The starting design, an antibody Fv, had no reliably predicted seat on its target, a DUF2922 domain-containing protein from Eubacteriales. Every structure and binding outcome described here was computed rather than measured.

Target: MKRALEMAFKREDDKISKFILPNPRQDLTPQEVKAAMESILSQNVFRISGAELTEIDAAKLIVTTEEVLELA

Starting design: VH: EVQLVQSGAEVKKPGASVKVSCKASGYTFTNYSIHWVRQAPGQGLEWIGGIDPVYGEIKYRRKFQGRVTMTADTSTSTVYMELSSLRSEDTAVYYCTRFNSLGSSASFEYWGQGTLVTVSS VL: DVQVTQSPSSLSASVGDRVTITCRSSQSGPDDDIILISSWYLHKPGKAPQLLIYGDALRESGVPDRFSGSGSGTDFTLTISSLQPEDFATYYCLQDLDGVSTFGQGTKVEIK

Predicted complex (target, then binder):
């Protein structure tokens, strides 16, 4: 099982930028994730192609599972 | 306090295997992944791979795929890294480290003391 | 895997100098809307690596304010504003993408 936290933000140029954090803590709450995303916005240290992040868009916990089929 | 305590130094011959332990304390063991990083003499830090104590291995760096196995024992809060088919270039200090992935970054804040593994004929 | 290149590989400096180390990663994500972040580590022989900067610019607790970081796209910078005797060490950047953590090759800061 592979787990990743995707934090999506709207940019001033109307595009979406994403932080992808692998292996997030097992005990994360939506409140902690929202607080982290608000901190990212308030620090204003991240830019993509010169565009600033303007607001929170969405957050997802992406879980991927693989089942190996025995080919006997 | 978060602590990662590793097993002692090992001397091995080429072709053997080594298993290094990393005992964690001071936090909820099942909430964080543990990763392994090594440094060979005169070389930089090299990430080997990581393990989630609940979900098992996360990924191994491609050059170690097939030679490395990571396991976790939640009853003892201990992670193990086993490296097989040892070569002289596997001589290094091996560190376990806890992966911190919330806030604005992924980072390794807490490290074990390191385990010297020497591979010599 | 992502390639992470530090520059320079080594430098000689005096106490009081301003030191700048850069870290550049290759872009290998699915598209250009993925935000890359770096962390920075100090490493001295015989000791475990020490986290200095995370989230591109955030100082770890107890790290002096002469250490600062910044990032833009795939280019990341660590700056030491006034080098002190204890700062002679090897510095590494780290980036994590797709569950793979990649260190730069390191920058050795030596006394001139």
């Amino acid at each position: 099982m592979k787990r990743a936290l995707e934090m999506a933000f709207k940019r001033e140029d109307d595009k979406i930028s994403k932080f992808i954090l692998p292996n997030p803590r097992q005990d994360l709450t939506p409140q902690e994730v929202k607080a982290a995303m608000e901190s990212i916005l308030s620090q204003n240290v991240f830019r993509i192609s010169g565009a600033e992040l303007t607001e929170i868009d969405a957050a997802k916990l992406i879980v991927t599972t693989e089942e190996v089929l025995e080919l006997a | 306090e978060v602590q990662l305590v590793q097993s002692g130094a090992e001397v091995k011959k080429p072709g053997a295997s080594v298993k290094v332990s990393c005992k964690a304390s001071g936090y909820t063991f099942t909430n964080y992944s543990i990763h392994w990083v090594r440094q060979a003499p005169g070389q930089g830090l090299e990430w080997i791979g990581g393990i989630d104590p609940v979900y098992g291995e996360i990924k191994y760096r491609r050059k170690f795929q097939g030679r490395v196995t990571m396991t976790a024992d939640t009853s003892t809060s201990t992670v193990y890294m086993e490296l097989s088919s040892l070569r002289s270039e596997d001589t290094a200090v091996y560190y376990c480290t806890r992966f911190n992935s919330l806030g604005s970054s992924a980072s390794f804040e807490y490290w074990g003391q390191g385990t010297l593994v020497t591979v010599s004929s | 895997d992502v390639q992470v290149t530090q520059s320079p590989s080594s430098l000689s400096a005096s106490v009081g100098d301003r030191v700048t180390i850069t870290c550049r990663s290759s872009q290998s994500g699915p598209d250009d809307d993925i935000i890359l972040i770096s962390s920075w580590y100090l490493h001295k022989p015989g000791k475990a690596p020490q986290l200095l900067i995370y989230g591109d610019a955030l100082r770890e607790s107890g790290v002096p304010d002469r250490f600062s970081g910044s990032g833009s796209g795939t280019d990341f910078t660590l700056t030491i504003s006034s080098l002190q005797p204890e700062d002679f060490a090897t510095y590494y950047c780290l980036q994590d993408l797709d569950g793979v953590s990649t260190f730069g090759q390191g920058t050795k800061v030596e006394i001139k």

Antibody residues are marked HC (heavy chain) or LC (light chain), and unmarked residues belong to the target. Numbering is sequential along each chain.

## Mutant 1: HC 31 and HC 105

Together, HC N31→D and HC S105→F were predicted to strengthen binding, and this mutant became the working design. A defined pose emerged, with HC F105 in CDR-H3 lying against F19, L21 and I40, while HC D31 in CDR-H1 sat near the like-charged D27. An aromatic ring covering a hydrophobic patch seemed the likelier benefit, but neither change was tested alone.

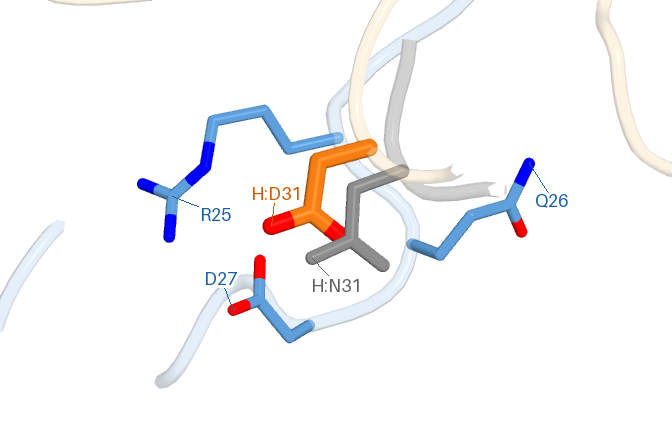
HC N31→D is shown near R25, Q26 and D27, with the old side chain gray, the new one orange and target residues blue. In every panel, a dashed line is a polar contact in that particular model; the description keeps to bonds found in a majority of the models.

## Mutant 2: HC 55

HC Y55→W left predicted binding essentially unchanged and was not kept. Either ring at this CDR-H2 position rested against M1, R3 and Q26. Tryptophan gave up a hydrogen bond to Q26 while LC I34 gained contact with K18, so that bond was perhaps minor or its loss offset.

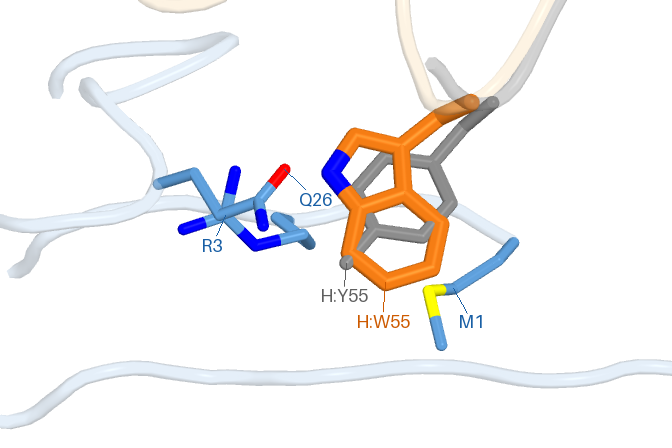
HC Y55→W is shown with M1, R3 and Q26.

## Mutant 3: HC 102

HC L102→Y brought a large predicted loss and was discarded. The CDR-H3 leucine had nestled against L28, E32 and V33, whereas the mutant could not be placed with confidence. The larger, rigid ring probably fitted this surface poorly.

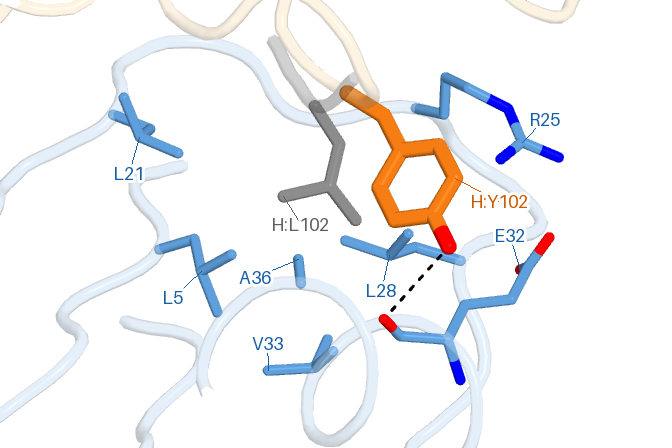
HC L102→Y appears with target residues including L28, E32 and V33.

## Mutant 4: LC 99

LC G99→Y outperformed the working design in silico and was carried forward. Glycine in CDR-L3 had only grazed P22. Tyrosine lay against K2, R3 and P22 and hydrogen-bonded to the R3 backbone, apparently putting both its broad ring and its polarity to use.

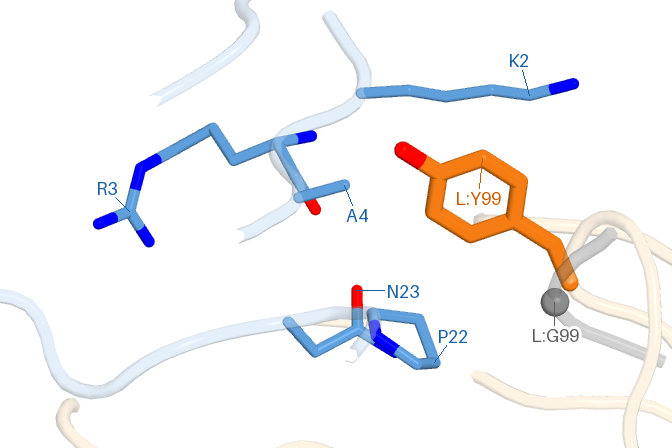
LC G99→Y is shown with K2, R3, A4, P22 and N23.

## Mutant 5: HC 33 and LC 35

HC S33→Y with LC I35→A was expected to reduce affinity sharply, and both were dropped. The CDR-H1 position touched N23 before and after. In CDR-L1, alanine kept the backbone hydrogen bond to K18 and contact with F19, but lost isoleucine's packing against S17, K18 and I48. HC Y55 also parted from R3, and HC F105 from F19. Lost hydrophobic coverage was a plausible cause, though the added tyrosine may have contributed.

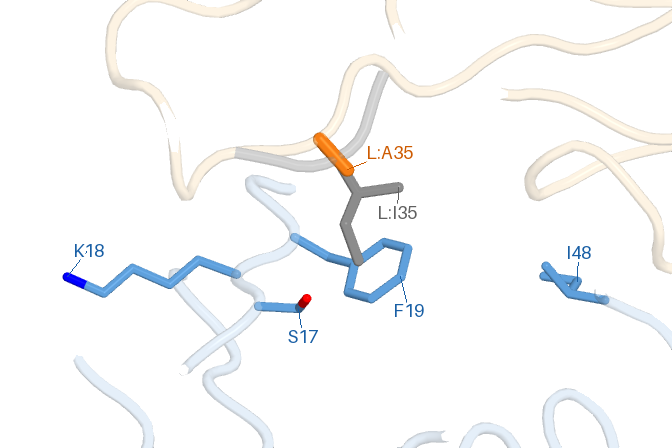
LC I35→A is shown with S17, K18, F19 and I48.

## Mutant 6: HC 106

Predicted binding was reduced by HC A106→F, so alanine stayed. This CDR-H3 residue had just brushed L21, while phenylalanine reached I20, L21 and P22. The broader contact did not explain the loss.

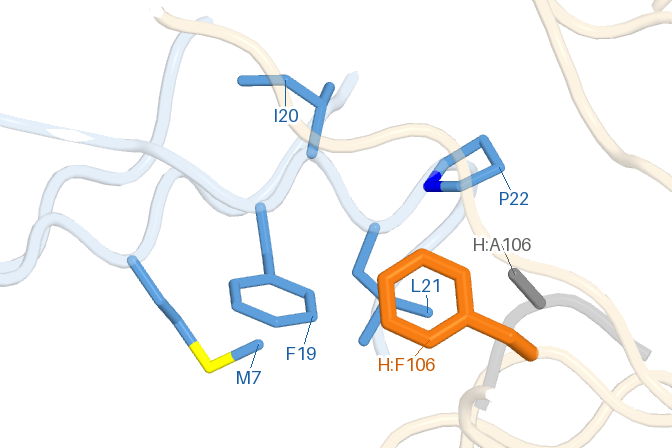
HC A106→F appears with target residues including I20, L21 and P22.

## Mutant 7: LC 33 and LC 99

The mutant combining LC D33→N and LC Y99→G underperformed in silico and was set aside. Asparagine in CDR-L1 preserved the backbone hydrogen bond with K18 but, being neutral, lost the salt bridge. Glycine surrendered the contacts with K2 and R3, while HC V54 picked up Q26. Undoing the earlier tyrosine gain could have accounted for the result, leaving the salt bridge's value uncertain.

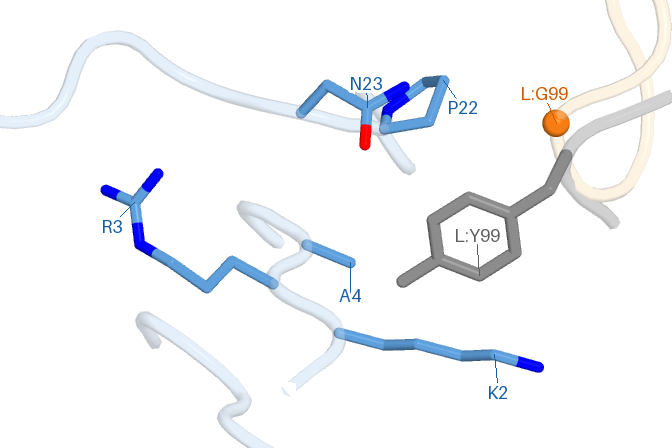
LC Y99→G is shown with K2, R3, A4, P22 and N23.

## Mutant 8: HC 58 and LC 35

HC I58→R and LC I35→L together were predicted to weaken binding, and neither was retained. In CDR-H2, glancing contacts with K2 and N23 gave way to an arginine with no steady partner. LC L35 kept S17, F19 and the backbone bond to K18, but no longer packed against K18 or I48. HC F105 lost F19, although HC E57 gained a hydrogen bond to the M1 backbone. Either the altered branching or added positive charge near K2 could have been responsible.

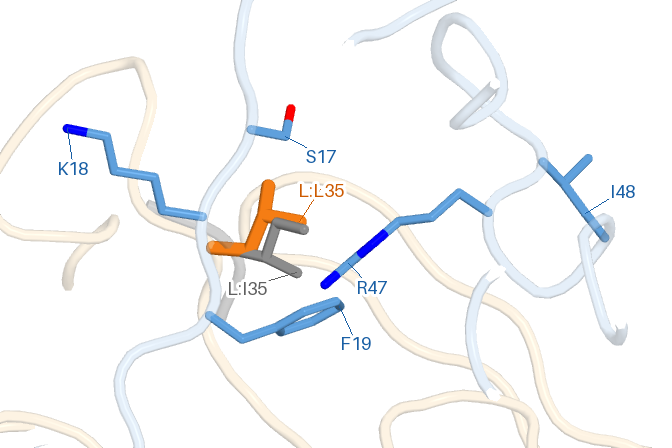
LC I35→L is shown with S17, K18, F19, R47 and I48.

## Mutant 9: LC 37

LC I37→S gave a predicted loss and was not adopted. The CDR-L1 isoleucine had leaned on F19, while the small, polar serine made no lasting contact. The pose shifted, separating HC Y55 from M1 and R3 and bringing LC D33 near the like-charged E6. This suggested that the isoleucine helped orient the antibody.

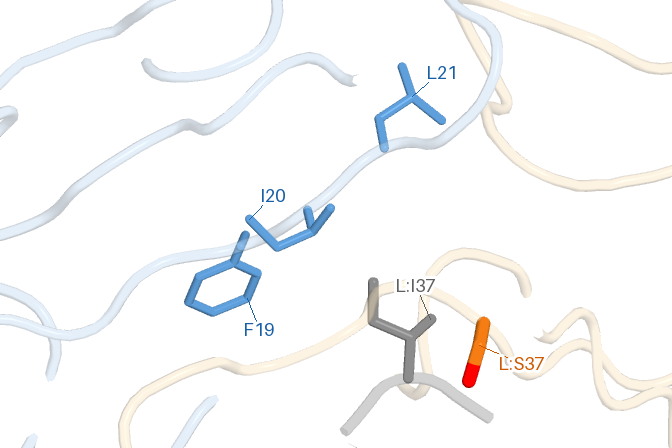
LC I37→S is shown with F19, I20 and L21.

## Mutant 10: LC 99

With LC Y99→K, predicted binding was greatly reduced, so tyrosine remained. Its hold on K2, R3 and P22 gave way to a complex with no dependable pose. Lysine lacked the ring and was probably repelled by the basic K2 and R3.

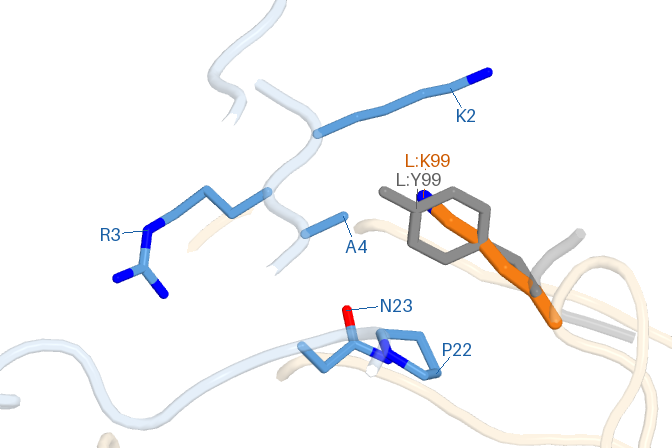
LC Y99→K is shown with K2, R3, A4, P22 and N23.

## Mutant 11: HC 105

HC F105→W performed about the same in silico, and the working design kept phenylalanine. Tryptophan held F19 and I40 while exchanging L21 for F46. The hydrophobic patch appeared to accommodate either ring.

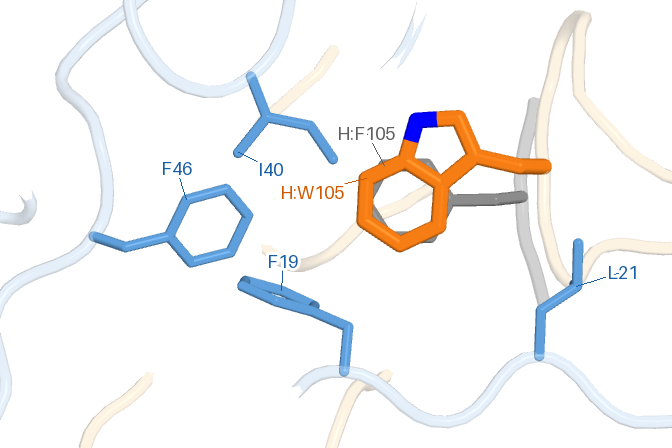
HC F105→W is shown with F19, L21, I40 and F46.

## Mutant 12: LC 56

LC D56→T was expected to enhance affinity greatly and joined the working design. Aspartate in CDR-L2 had pressed against F46, which threonine scarcely reached. Elsewhere, HC S101 gained a hydrogen bond to the P22 backbone and HC Y32 lost R25. Removing a charge from beside a hydrophobic ring may have eased the cost of shedding water, though the contacts alone did not explain so large a gain.

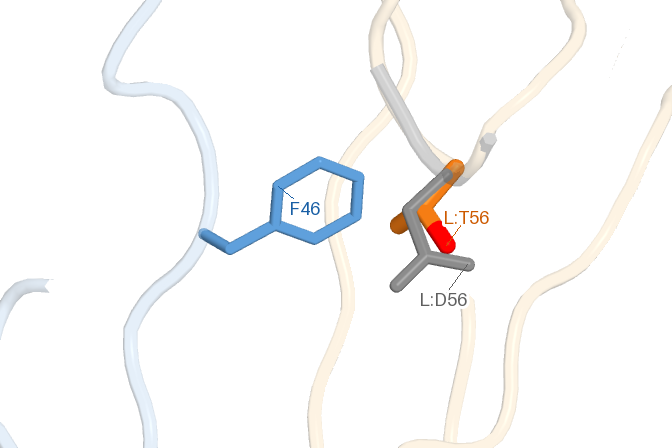
LC D56→T is shown with F46.

## Mutant 13: LC 37

LC I37→D underperformed severely in silico and was rejected. Contact with F19 was replaced by a faint touch on P22. Despite some new contacts elsewhere, HC L102 lost L5 and M7, and HC S101 lost its bond to P22. As with serine, a polar group seemed a poor substitute beside F19.

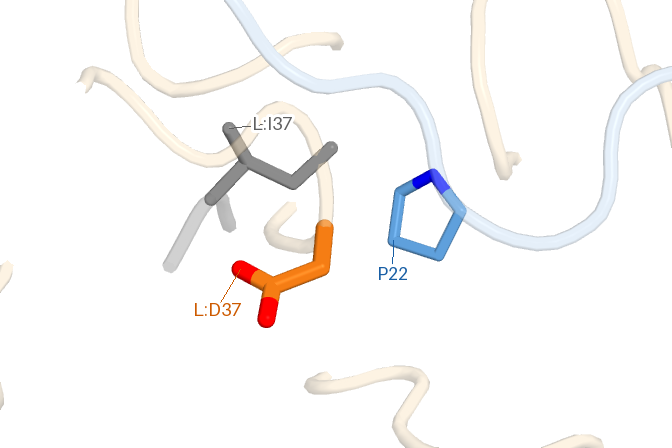
LC I37→D is shown with P22, the old binder laid onto the new pose.

## Mutant 14: LC 35 and LC 99

Pairing LC I35→Q with LC Y99→G produced a large predicted loss, and the working design stood. Isoleucine had contacted S17, K18, F19, I48 and L53, whereas glutamine met only I20 and lacked the backbone bond to K18. Glycine gave up K2, R3 and P22 and merely skimmed N23. Both footholds probably mattered, but their shares could not be separated.

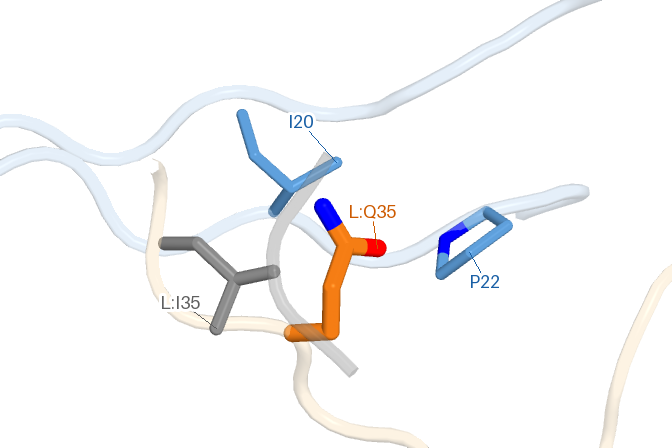
LC I35→Q is shown with I20 and P22, the old binder laid onto the new pose.

## Mutant 15: HC 102

HC L102→K was expected to reduce affinity and was not kept. Leucine had by then settled among L5, M7, L28, V33 and A36, but lysine found no stable contact. HC D31 gained contacts with Q26 and D27, while HC F99 and HC S101 let go of P22. The nonpolar site presumably offered nothing to compensate for burying a charge.

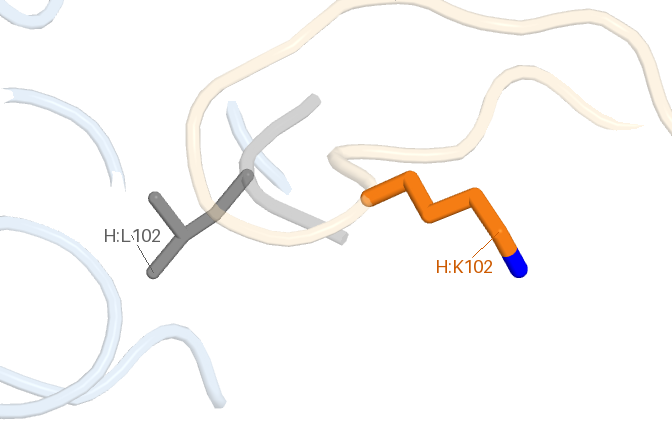
HC L102→K is shown with the old binder laid onto the new pose and no target residue near enough to draw.

## Mutant 16: LC 55

LC G55→Y was predicted to weaken binding greatly, so glycine stayed in CDR-L2. A marginal contact with F46 expanded to cover M7, I40 and F46, but HC L102 lost L5 and M7, and HC S101 its bond to P22. The ring may have competed with CDR-H3 for the same surface.

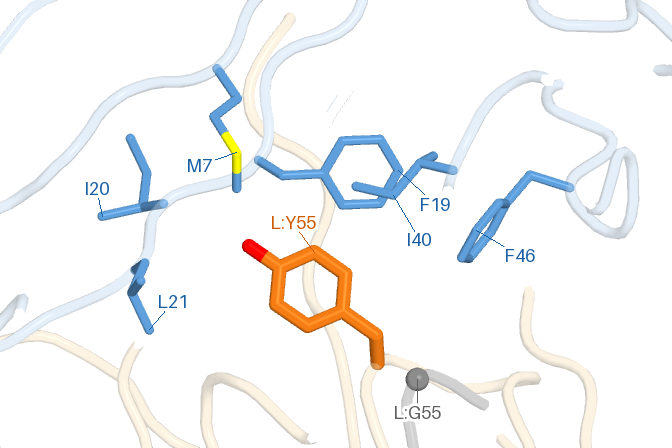
LC G55→Y appears with target residues including M7, I40 and F46.

## The final design

The best design was mutant 12, carrying HC N31→D, HC S105→F, LC D56→T and LC G99→Y. It far outperformed the starting design in silico, and its interface was confidently predicted.

Final design: VH: EVQLVQSGAEVKKPGASVKVSCKASGYTFTDYSIHWVRQAPGQGLEWIGGIDPVYGEIKYRRKFQGRVTMTADTSTSTVYMELSSLRSEDTAVYYCTRFNSLGSFASFEYWGQGTLVTVSS VL: DVQVTQSPSSLSASVGDRVTITCRSSQSGPDDDIILISSWYLHKPGKAPQLLIYGTALRESGVPDRFSGSGSGTDFTLTISSLQPEDFATYYCLQDLDYVSTFGQGTKVEIK

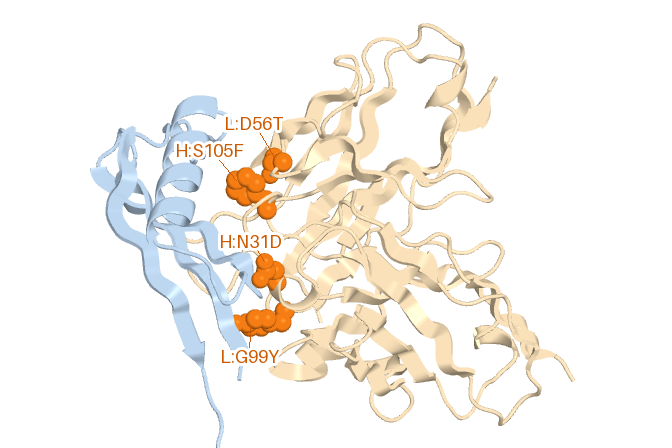
The final complex is shown with the target pale blue, the binder pale orange and side chains that differ from the start as orange spheres.

## What the target favored

The predictions favored close-fitting hydrophobic side chains at the center of the interface: leucine at HC 102 among L5, M7, L28, V33 and A36, phenylalanine or tryptophan at HC 105 against F19 and I40, and isoleucine at LC 37 beside F19. Isoleucine also appeared preferred at LC 35, where CDR-L1 paired with the K18 backbone, although that position was never changed alone. Around this core, they favored tyrosine at LC 99 against K2, R3 and P22, and neutral threonine over aspartate at LC 56 near F46.

They disfavored polar or charged replacements at LC 37, lysine at LC 99 or HC 102, and aromatic bulk at HC 102, HC 106 or LC 55, even where the larger residue touched more of the target.